# Mutating a nanobody against a phage protein

Target, a phage protein: MSIFEQFRHYLATARLIDGFTVQMVTWIEQKGDGGKAQYMVFQPSGGTGRLDDLSADDNVQVILVSGQNDPQPVIQRAQEILDYVAAHPDDDCLNAVFNLGGMPTPIPTQENRYIIRLLFRCTS

Starting nanobody (VHH), numbered sequentially rather than by an antibody scheme: QLQLVESGGGLVQAGGSLRLSCTASGSSGIPGWFRQGPGKEREFVAYIERGGHDPYYADSVKGRFTISRDNAKNTLYLQMNSLKSEDTAVYYCAANNPVFEFGAVWGKGTRVTVSS

A model of the two together, with the target as the first chain:
């Protein structure tokens, strides 16, 4: 089981993925939902620039994508995830979990959605 | 620039097998496989880490599909076994866009048709 699958399981056990369309690796906007769906995307290795970083146990990026014009539920869930990780730095599969960088400013998209990108270090 | 070229698609009977290839050129990305069936949204199929050790699969293909990579050839493979009619789709490889937000770099796709 990859580290980002283990981190998804860690959040799922805490019911922190509920209400989200969960996607792996990249965000794919679904058609036909009237823009209501919100997404949680699990990306390995922290996601930007260099993909030859070999600290494979180190970084998982969680990207929350809001419903159109509705950023508050993802802002709230992002805070809940940060609080949970601070209180629960391990589980049955992960030896250590901690957040890097805190709560970022939400980024607007061309699709009238907001993105919050959370970065975590995970060891298994 | 990163360019992705898929190959290996074709017509196959249900229960059959195909092997897809994706060759990447340019800078690094983390290739994964996605597919889009007729009238459906594009969906995730498989991902493997650059080291080739931790594959991840969509539930619909677990136990039937195998992702692997040959780093010397900069090539990603998808071995598809026990094919079903619902596997009929255009298959894409994709890598994360290195620009900061989200999205992917996509190939043009290779068509797989599974007949009964």
């Amino acid at each position: 089981m990859s580290i980002f699958e283990q981190f998804r399981h860690y959040l799922a056990t805490a019911r922190l993925i509920d209400g989200f369309t969960v996607q792996m690796v990249t965000w794919i906007e679904q058609k036909g939902d009237g823009g209501k769906a919100q997404y949680m995307v699990f990306q390995p290795s922290g996601g930007t620039g260099r993909l030859d970083d070999l600290s494979a146990d180190d970084n998982v990026q969680v990207i929350l994508v809001s419903g159109q014009n509705d950023p508050q539920p993802v802002i709230q869930r992002a805070q809940e995830i940060l609080d949970y990780v601070a209180a629960h730095p391990d589980d049955d599969c992960l030896n250590a979990v901690f957040n890097l960088g805190g709560m970022p400013t939400p980024i607007p998209t061309q699709e009238n959605r907001y993105i919050i990108r959370l970065l975590f270090r995970c060891t298994s | 620039q990163l360019q992705l070229v898929e190959s290996g698609g074709g017509l196959v009977q249900a229960g059959g097998s195909l092997r897809l290839s994706c060759t990447a050129s340019g800078s690094s990305g983390i290739p994964g496989w996605f597919r889009q069936g007729p009238g459906k949204e594009r969906e995730f199929v498989a991902y493997i880490e650059r080291g080739g050790h931790d594959p991840y699969y969509a539930d619909s293909v677990k136990g039937r599909f195998t992702i692997s990579r040959d780093n010397a050839k900069n090539t990603l493979y998808l071995q598809m076994n026990s094919l079903k009619s619902e596997d009929t789709a255009v298959y894409y490889c994709a890598a994360n866009n290195p620009v900061f937000e989200f999205g992917a770099v996509w190939g043009k796709g290779t068509r797989v048709t599974v007949s009964s």

All structures and binding effects described here were computed, not measured.

## 1. S28L and F102G

Applied to the starting binder, S28L and F102G were predicted to be detrimental to binding. Neither the mutant nor the parent sequence could be placed reliably on the target, so there were no contacts to explain the result.

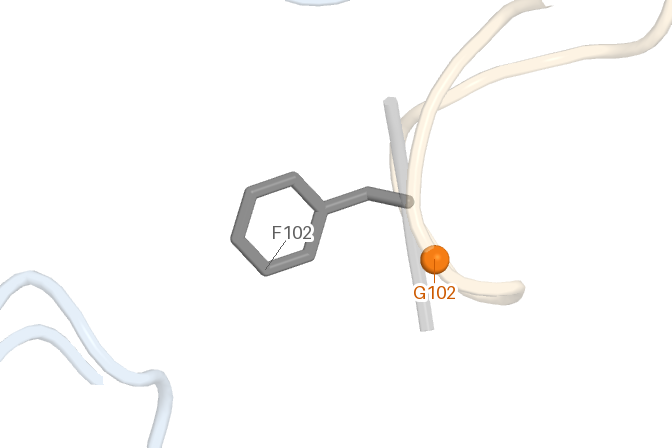
F102G, with the old binder laid onto the new pose and no target residue near enough to draw; close-ups show old side chains in gray, new ones in orange and target residues in blue. These views use one predicted model apiece and draw its polar contacts as dashes; the text counts only contacts that most of the models share.

## 2. S28W and F102I

Carrying S28W and F102I, the binder formed a weaker predicted interaction than the parent sequence. Its placement remained uncertain, so the loss could not be traced to either side chain.

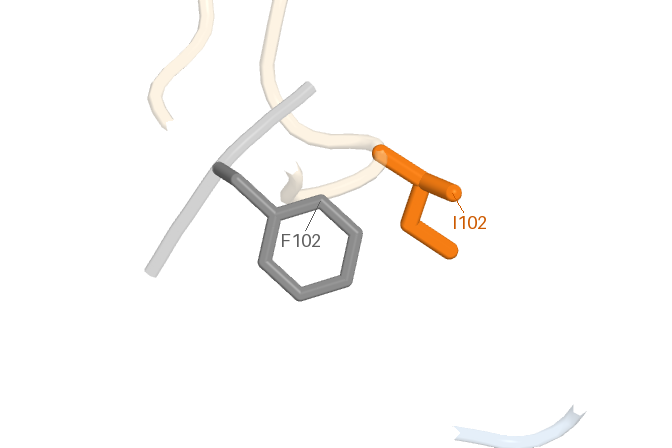
F102I, with the old binder overlaid on the new pose and no target residue within drawing range.

## 3. S28I and F102L

The S28I and F102L mutant was a computed regression from the parent sequence. Leucine kept position 102 hydrophobic, but the modelled complex was too uncertain to show whether losing the aromatic ring mattered.

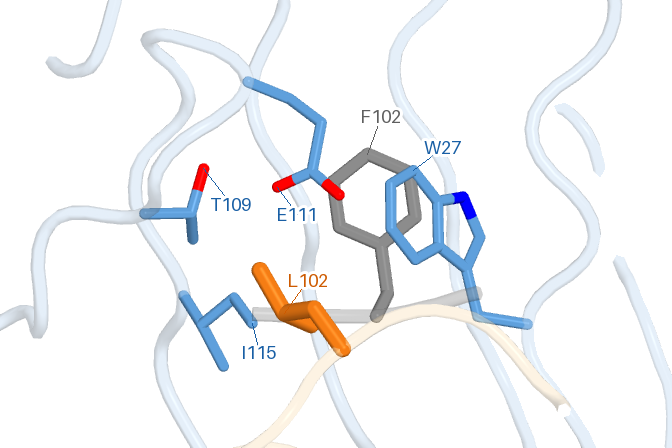
F102L, with the old binder overlaid on the new pose, beside target W27, T109, E111 and I115.

## 4. S28L and F102M

With S28L and F102M, predicted binding weakened. This pair, which put a flexible methionine at 102, also gave no dependable structure to interpret. The starting design remained the parent sequence.

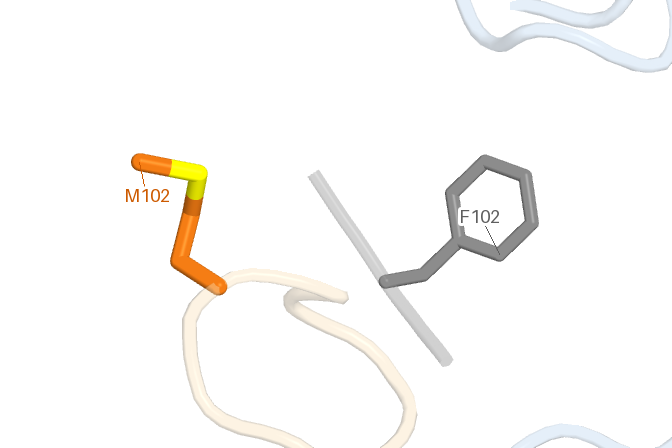
F102M, with the old binder overlaid on the new pose and no target residue close enough to show.

## 5. I30N and Y56L

Together, I30N and Y56L were predicted to be beneficial, and both were carried forward. The binder now had a credible position on the target, with its L56 resting against target F4, E5 and M24, while its N30 made no lasting contact. Leucine may have suited this partly hydrophobic patch better than the bulkier, more polar tyrosine, although neither mutation was tested alone.

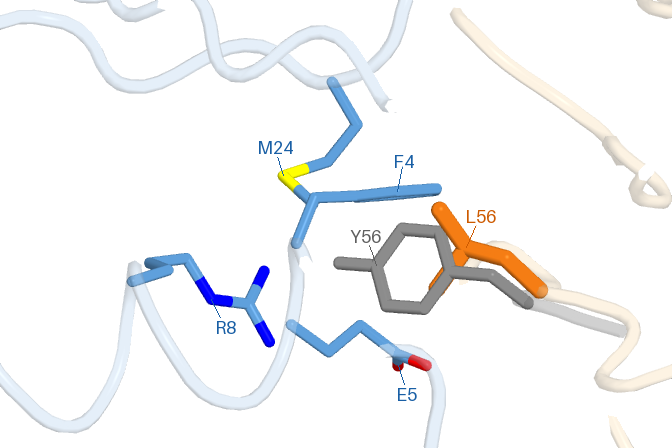
Y56L beside target F4, E5, R8 and M24.

## 6. E101L and G103R

Carrying E101L and G103R, the binder formed a far stronger predicted interaction and became the parent sequence. Binder E101 had only grazed target R117, and G103 had no steady partner. Now L101 made a backbone hydrogen bond to target Q43, and R103 formed a salt bridge with target E111.

Binder A104 also settled against target T26, while binder E41 lost a hydrogen bond to the target K31 backbone and binder Y47 left target F4. The new charge pair and backbone bond plausibly outweighed those losses.

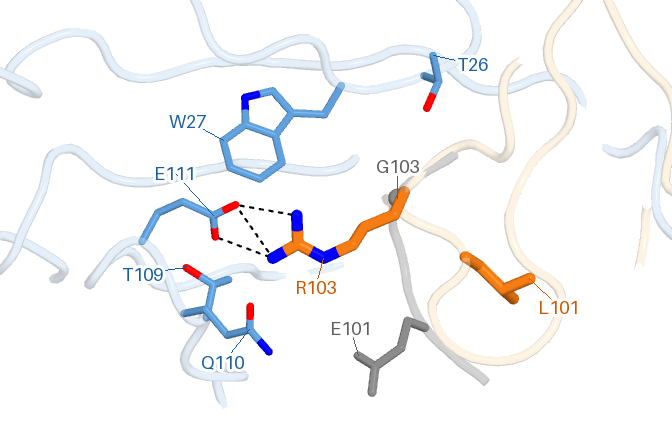
G103R and E101L with target T26, W27, T109, Q110 and E111.

## 7. N30G and Y47N

The N30G and Y47N mutant was a predicted step back and was dropped. Position 30 had no steady contact in either form. Binder Y47 had lain against target V25 and P44, whereas the smaller asparagine reached only V25. Target T26 also exchanged a hydrogen bond with binder N96 for one with the binder A104 backbone. Reduced cover of a nonpolar patch was a likely cost, though glycine at 30 could also have loosened its loop.

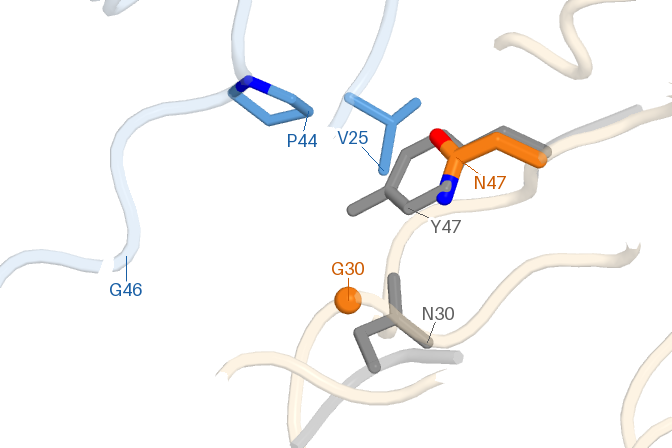
Y47N and N30G with target V25, P44 and G46.

## 8. N30D and E49D

With N30D and E49D, predicted binding held about steady, and the parent sequence was retained. Binder E49 had sat near target D57, placing two negative charges together. The shorter aspartate withdrew from that encounter but gained no partner, and position 30 stayed unengaged. Easing the repulsion without adding a contact apparently achieved little.

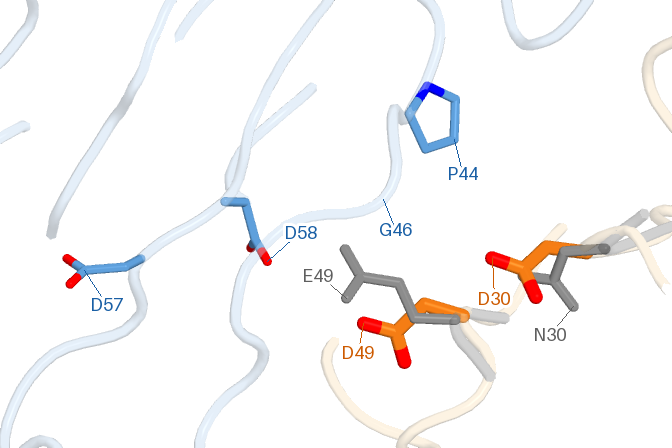
E49D and N30D with target P44, G46, D57 and D58.

## 9. N96D and F102G

Applied to the parent sequence, N96D and F102G were predicted to be severely detrimental. Binder F102 had nestled among target W27, I63, T109 and I115, whereas glycine merely brushed T26 and W27. At binder position 96, aspartate kept the hydrogen bond to target Q43 but lost the one to T26. Binder L101 also lost its backbone bond to target Q43, while gaining contact with R117. Emptying a largely hydrophobic site probably cost much, but N96D may have contributed.

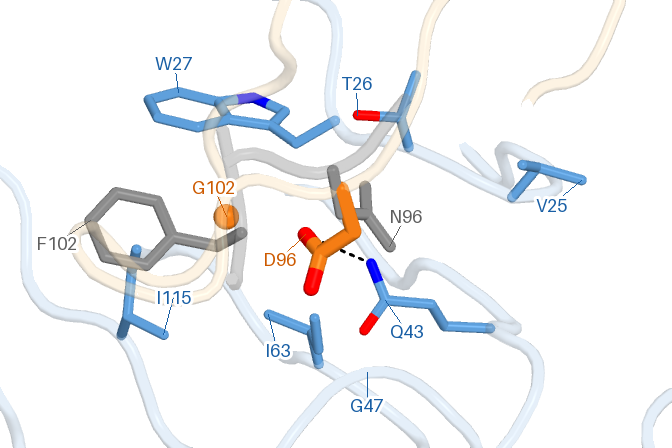
F102G and N96D with target T26, W27, Q43, I63 and I115.

## 10. L56I and R103Q

Carrying L56I and R103Q, the binder had a weaker modelled interaction than the parent sequence. Neutral glutamine lost the salt bridge to target E111. Isoleucine, which branches closer to the backbone, lay against target F4 and E5, where leucine had met E5 and M24.

The binder also shifted, breaking the hydrogen bond from its N96 to target Q43 and the packing of its F102 against target W27. The missing salt bridge was a plausible cause of the decline, but either mutation could have driven the movement.

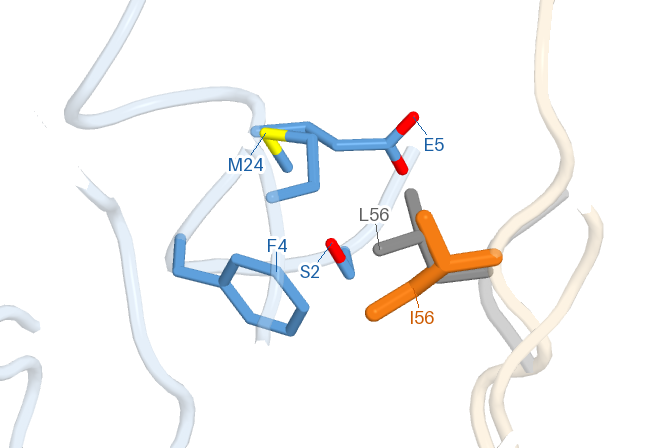
L56I beside target S2, F4, E5 and M24.

## 11. E49L, G51S and D54R

The E49L, G51S and D54R mutant was a computed improvement and became the parent sequence. Binder L49 replaced the like-charge encounter with packing against target F4 and D57. Binder S51 hydrogen-bonded to D57, where glycine had offered nothing. Binder D54 had only skimmed target S2, but R54 lay along target I3 and F4 and formed a salt bridge with D58.

Elsewhere, binder H53 gained contact with target L54, binder D59 approached the similarly charged target E5, and binder N96 lost its bond to target T26. As a group, the mutations appeared to complement an acidic patch with a hydrophobic edge, a setting that suits arginine's long stem and positive tip.

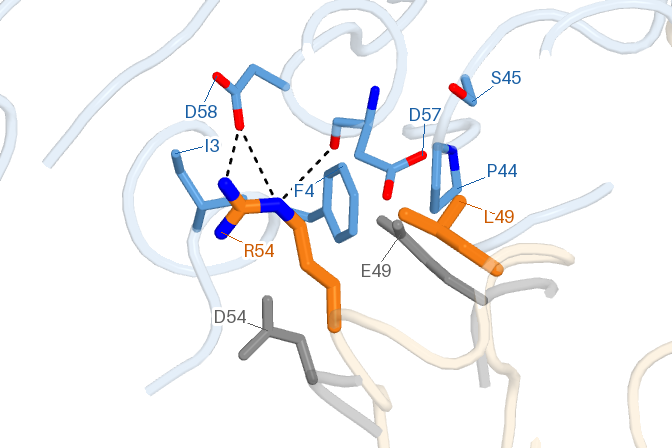
E49L and D54R with target I3, F4, D57 and D58.

## 12. H53S and F100E

With H53S and F100E, predicted binding improved, and both mutations were kept. Binder S53 preserved histidine's hydrogen bond to target D57 but gave up its packing against target L54. Position 100 had no steady contact before or after. The contacts therefore did not explain the gain.

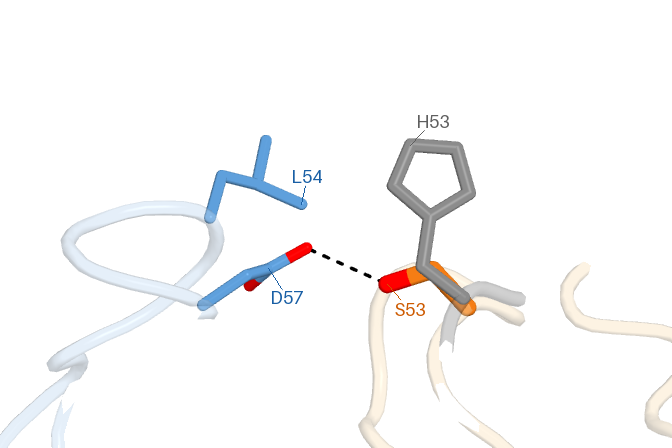
H53S beside target L54 and D57.

## 13. R50K and L101A

R50K and L101A were predicted to be roughly neutral and were not adopted. Lysine lost the faint touch between binder R50 and target L51. Alanine lost leucine's packing against target G47 and T48 but kept the backbone hydrogen bond to Q43. This suggested that the main chain mattered more than the side chain at binder position 101.

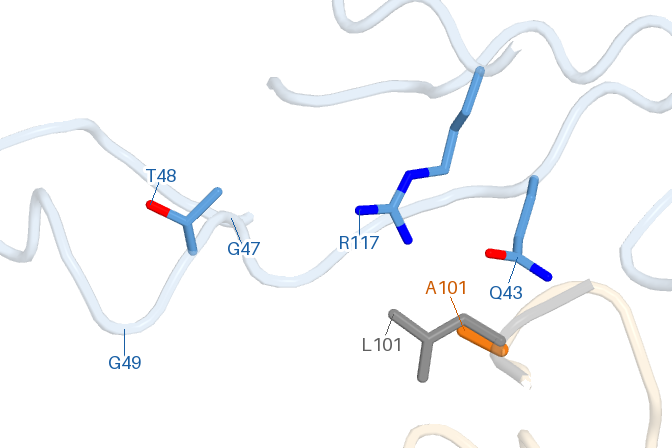
L101A beside target Q43, G47, T48, G49 and R117.

## 14. G29P and P98S

Carrying G29P and P98S, the binder roughly matched the predicted interaction of the parent sequence, which stayed in place. Binder P29 grazed target T48 and G49, unlike the glycine before it, while S98 lost proline's light touch on T48. Binder N30 and L49 gained packing against target G47 and G46, respectively, and binder W106 left target T26. These changes may have been minor or may have cancelled out.

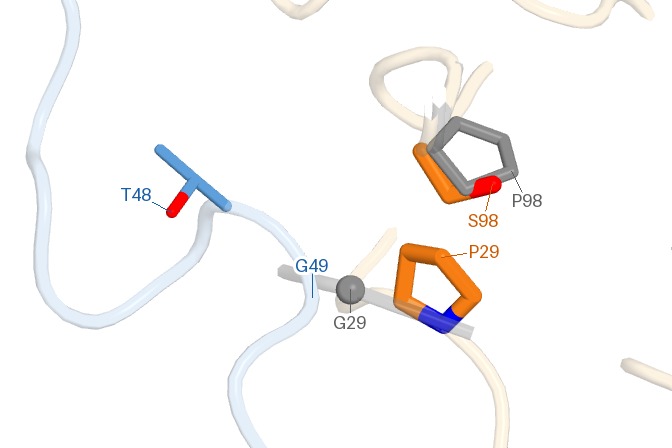
G29P and P98S with target T48 and G49.

## 15. L49K and R54A

The L49K and R54A mutant was a large predicted regression. Binder K49 kept leucine's packing against target D57, reached F4, and added both a salt bridge to D57 and a hydrogen bond to its backbone. However, A54 lost everything arginine had supplied: packing against target I3 and F4, a bond to the D57 backbone and the salt bridge with D58. Binder S51 also lost its bond to D57. The lysine's new contacts apparently could not compensate.

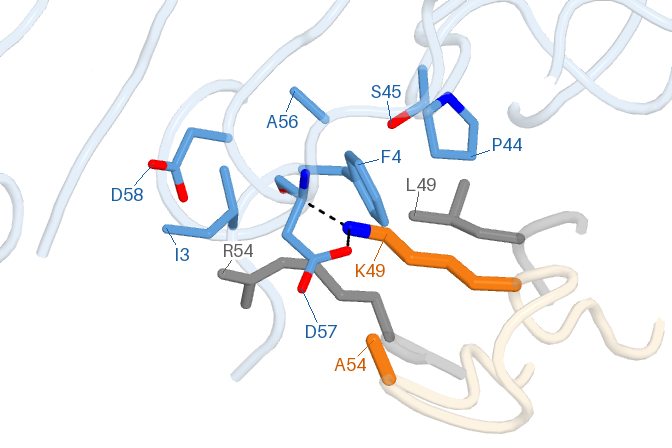
L49K and R54A with target I3, F4, D57 and D58.

## 16. N30M and L49K

With N30M and L49K, predicted binding weakened sharply. Binder position 30, previously unengaged, only brushed target S45. K49 again formed a salt bridge with target D57 and bonded to its backbone, this time in place of leucine's packing. Binder S51 again lost its bond to D57, and binder R54, though present, came away from target I3 and F4.

Both lysine mutants carried a second mutation, but together they suggested that K49 disturbed its neighbours. A new salt bridge can cost more than it adds.

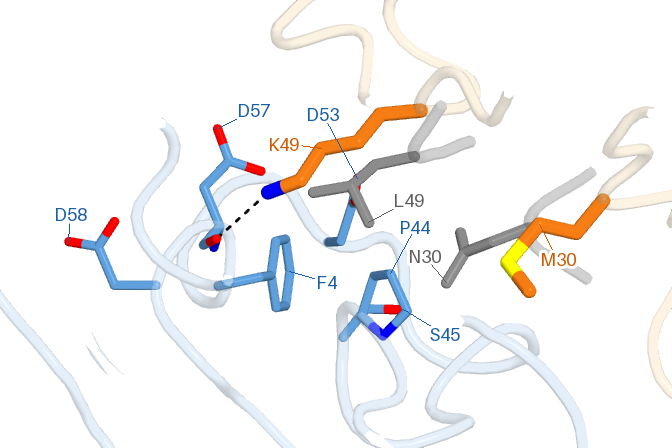
L49K and N30M with target F4, S45, D57 and D58.

## 17. P98G and F102G

Applied to the parent sequence, P98G and F102G were predicted to be highly detrimental. Position 98 lost only a slight contact with target T48. Position 102 lost its packing against target W27, I63, T109 and I115, along with its backbone bonds to T26 and W27.

Binder L101 also lost its bond to target Q43, and binder R54 left target I3 and F4, although binder N96 gained bonds to target V25 and T26. Besides removing the ring, the two glycines may have made the loop too flexible.

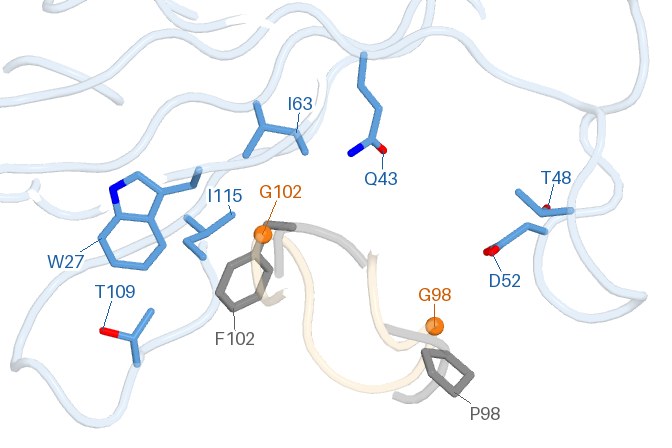
F102G and P98G with target W27, T48, I63, T109 and I115.

## 18. S28L, N96D and F102G

Carrying S28L, N96D and F102G, the binder formed a far weaker predicted interaction than the parent sequence. Position 28 had no steady contact in either form, and position 96 went from grazing target V25 and Q43 to grazing Q43 alone. Binder G102 retained the backbone bonds to target T26 and W27 but lost all of the ring's packing.

Binder R103 moved against target W27, while binder R54 left target F4 and binder L101 lost its bond to target Q43. The backbone bonds at 102 thus seemed insufficient without the side chain, although F102G was never tested alone.

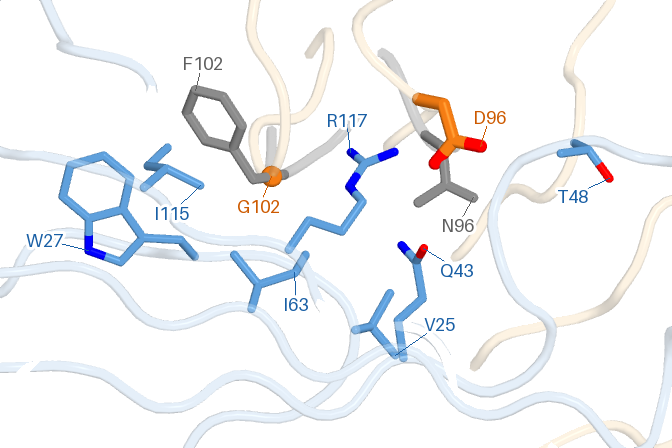
F102G and N96D with target V25, W27, Q43, I63 and I115.

## What the predictions favor

The best design was mutant 12, predicted to bind far better than the start and modelled with a confident interface. It carried I30N, E49L, G51S, H53S, D54R, Y56L, F100E, E101L and G103R.

Final sequence: QLQLVESGGGLVQAGGSLRLSCTASGSSGNPGWFRQGPGKEREFVAYILRSGSRPLYADSVKGRFTISRDNAKNTLYLQMNSLKSEDTAVYYCAANNPVELFRAVWGKGTRVTVSS

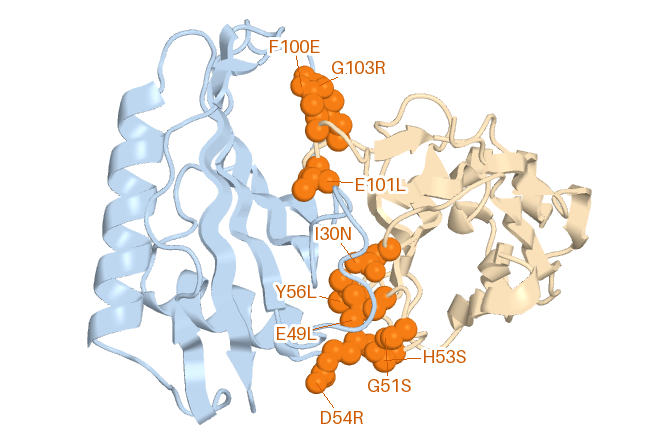
The final complex, with the target in pale blue, the binder in pale orange and side chains that differ from the start as orange spheres.

Because mutations came in groups, preferences at single positions remained inferences. The predictions favored phenylalanine at binder 102, seated among target W27, I63, T109 and I115, and arginine at 103 to pair with target E111. This loop's backbone bonded to target T26, W27 and Q43, and its position 101 tolerated leucine or alanine.

Around the acidic target D57 and D58, they favored a nonpolar residue at binder 49, small hydrogen-bond donors at 51 and 53, and arginine at 54, which also covered target I3 and F4. Leucine suited binder 56, against target E5 and M24, and tyrosine suited binder 47, over target V25 and P44. Binder F34, R42, F44 and W106 packed along the target stretch from M24 to I28, and binder K62 paired with target E5, but these were never varied.

The predictions argued against glycine at binder 102, lysine at 49, asparagine at 47, and giving up the arginine at either 54 or 103.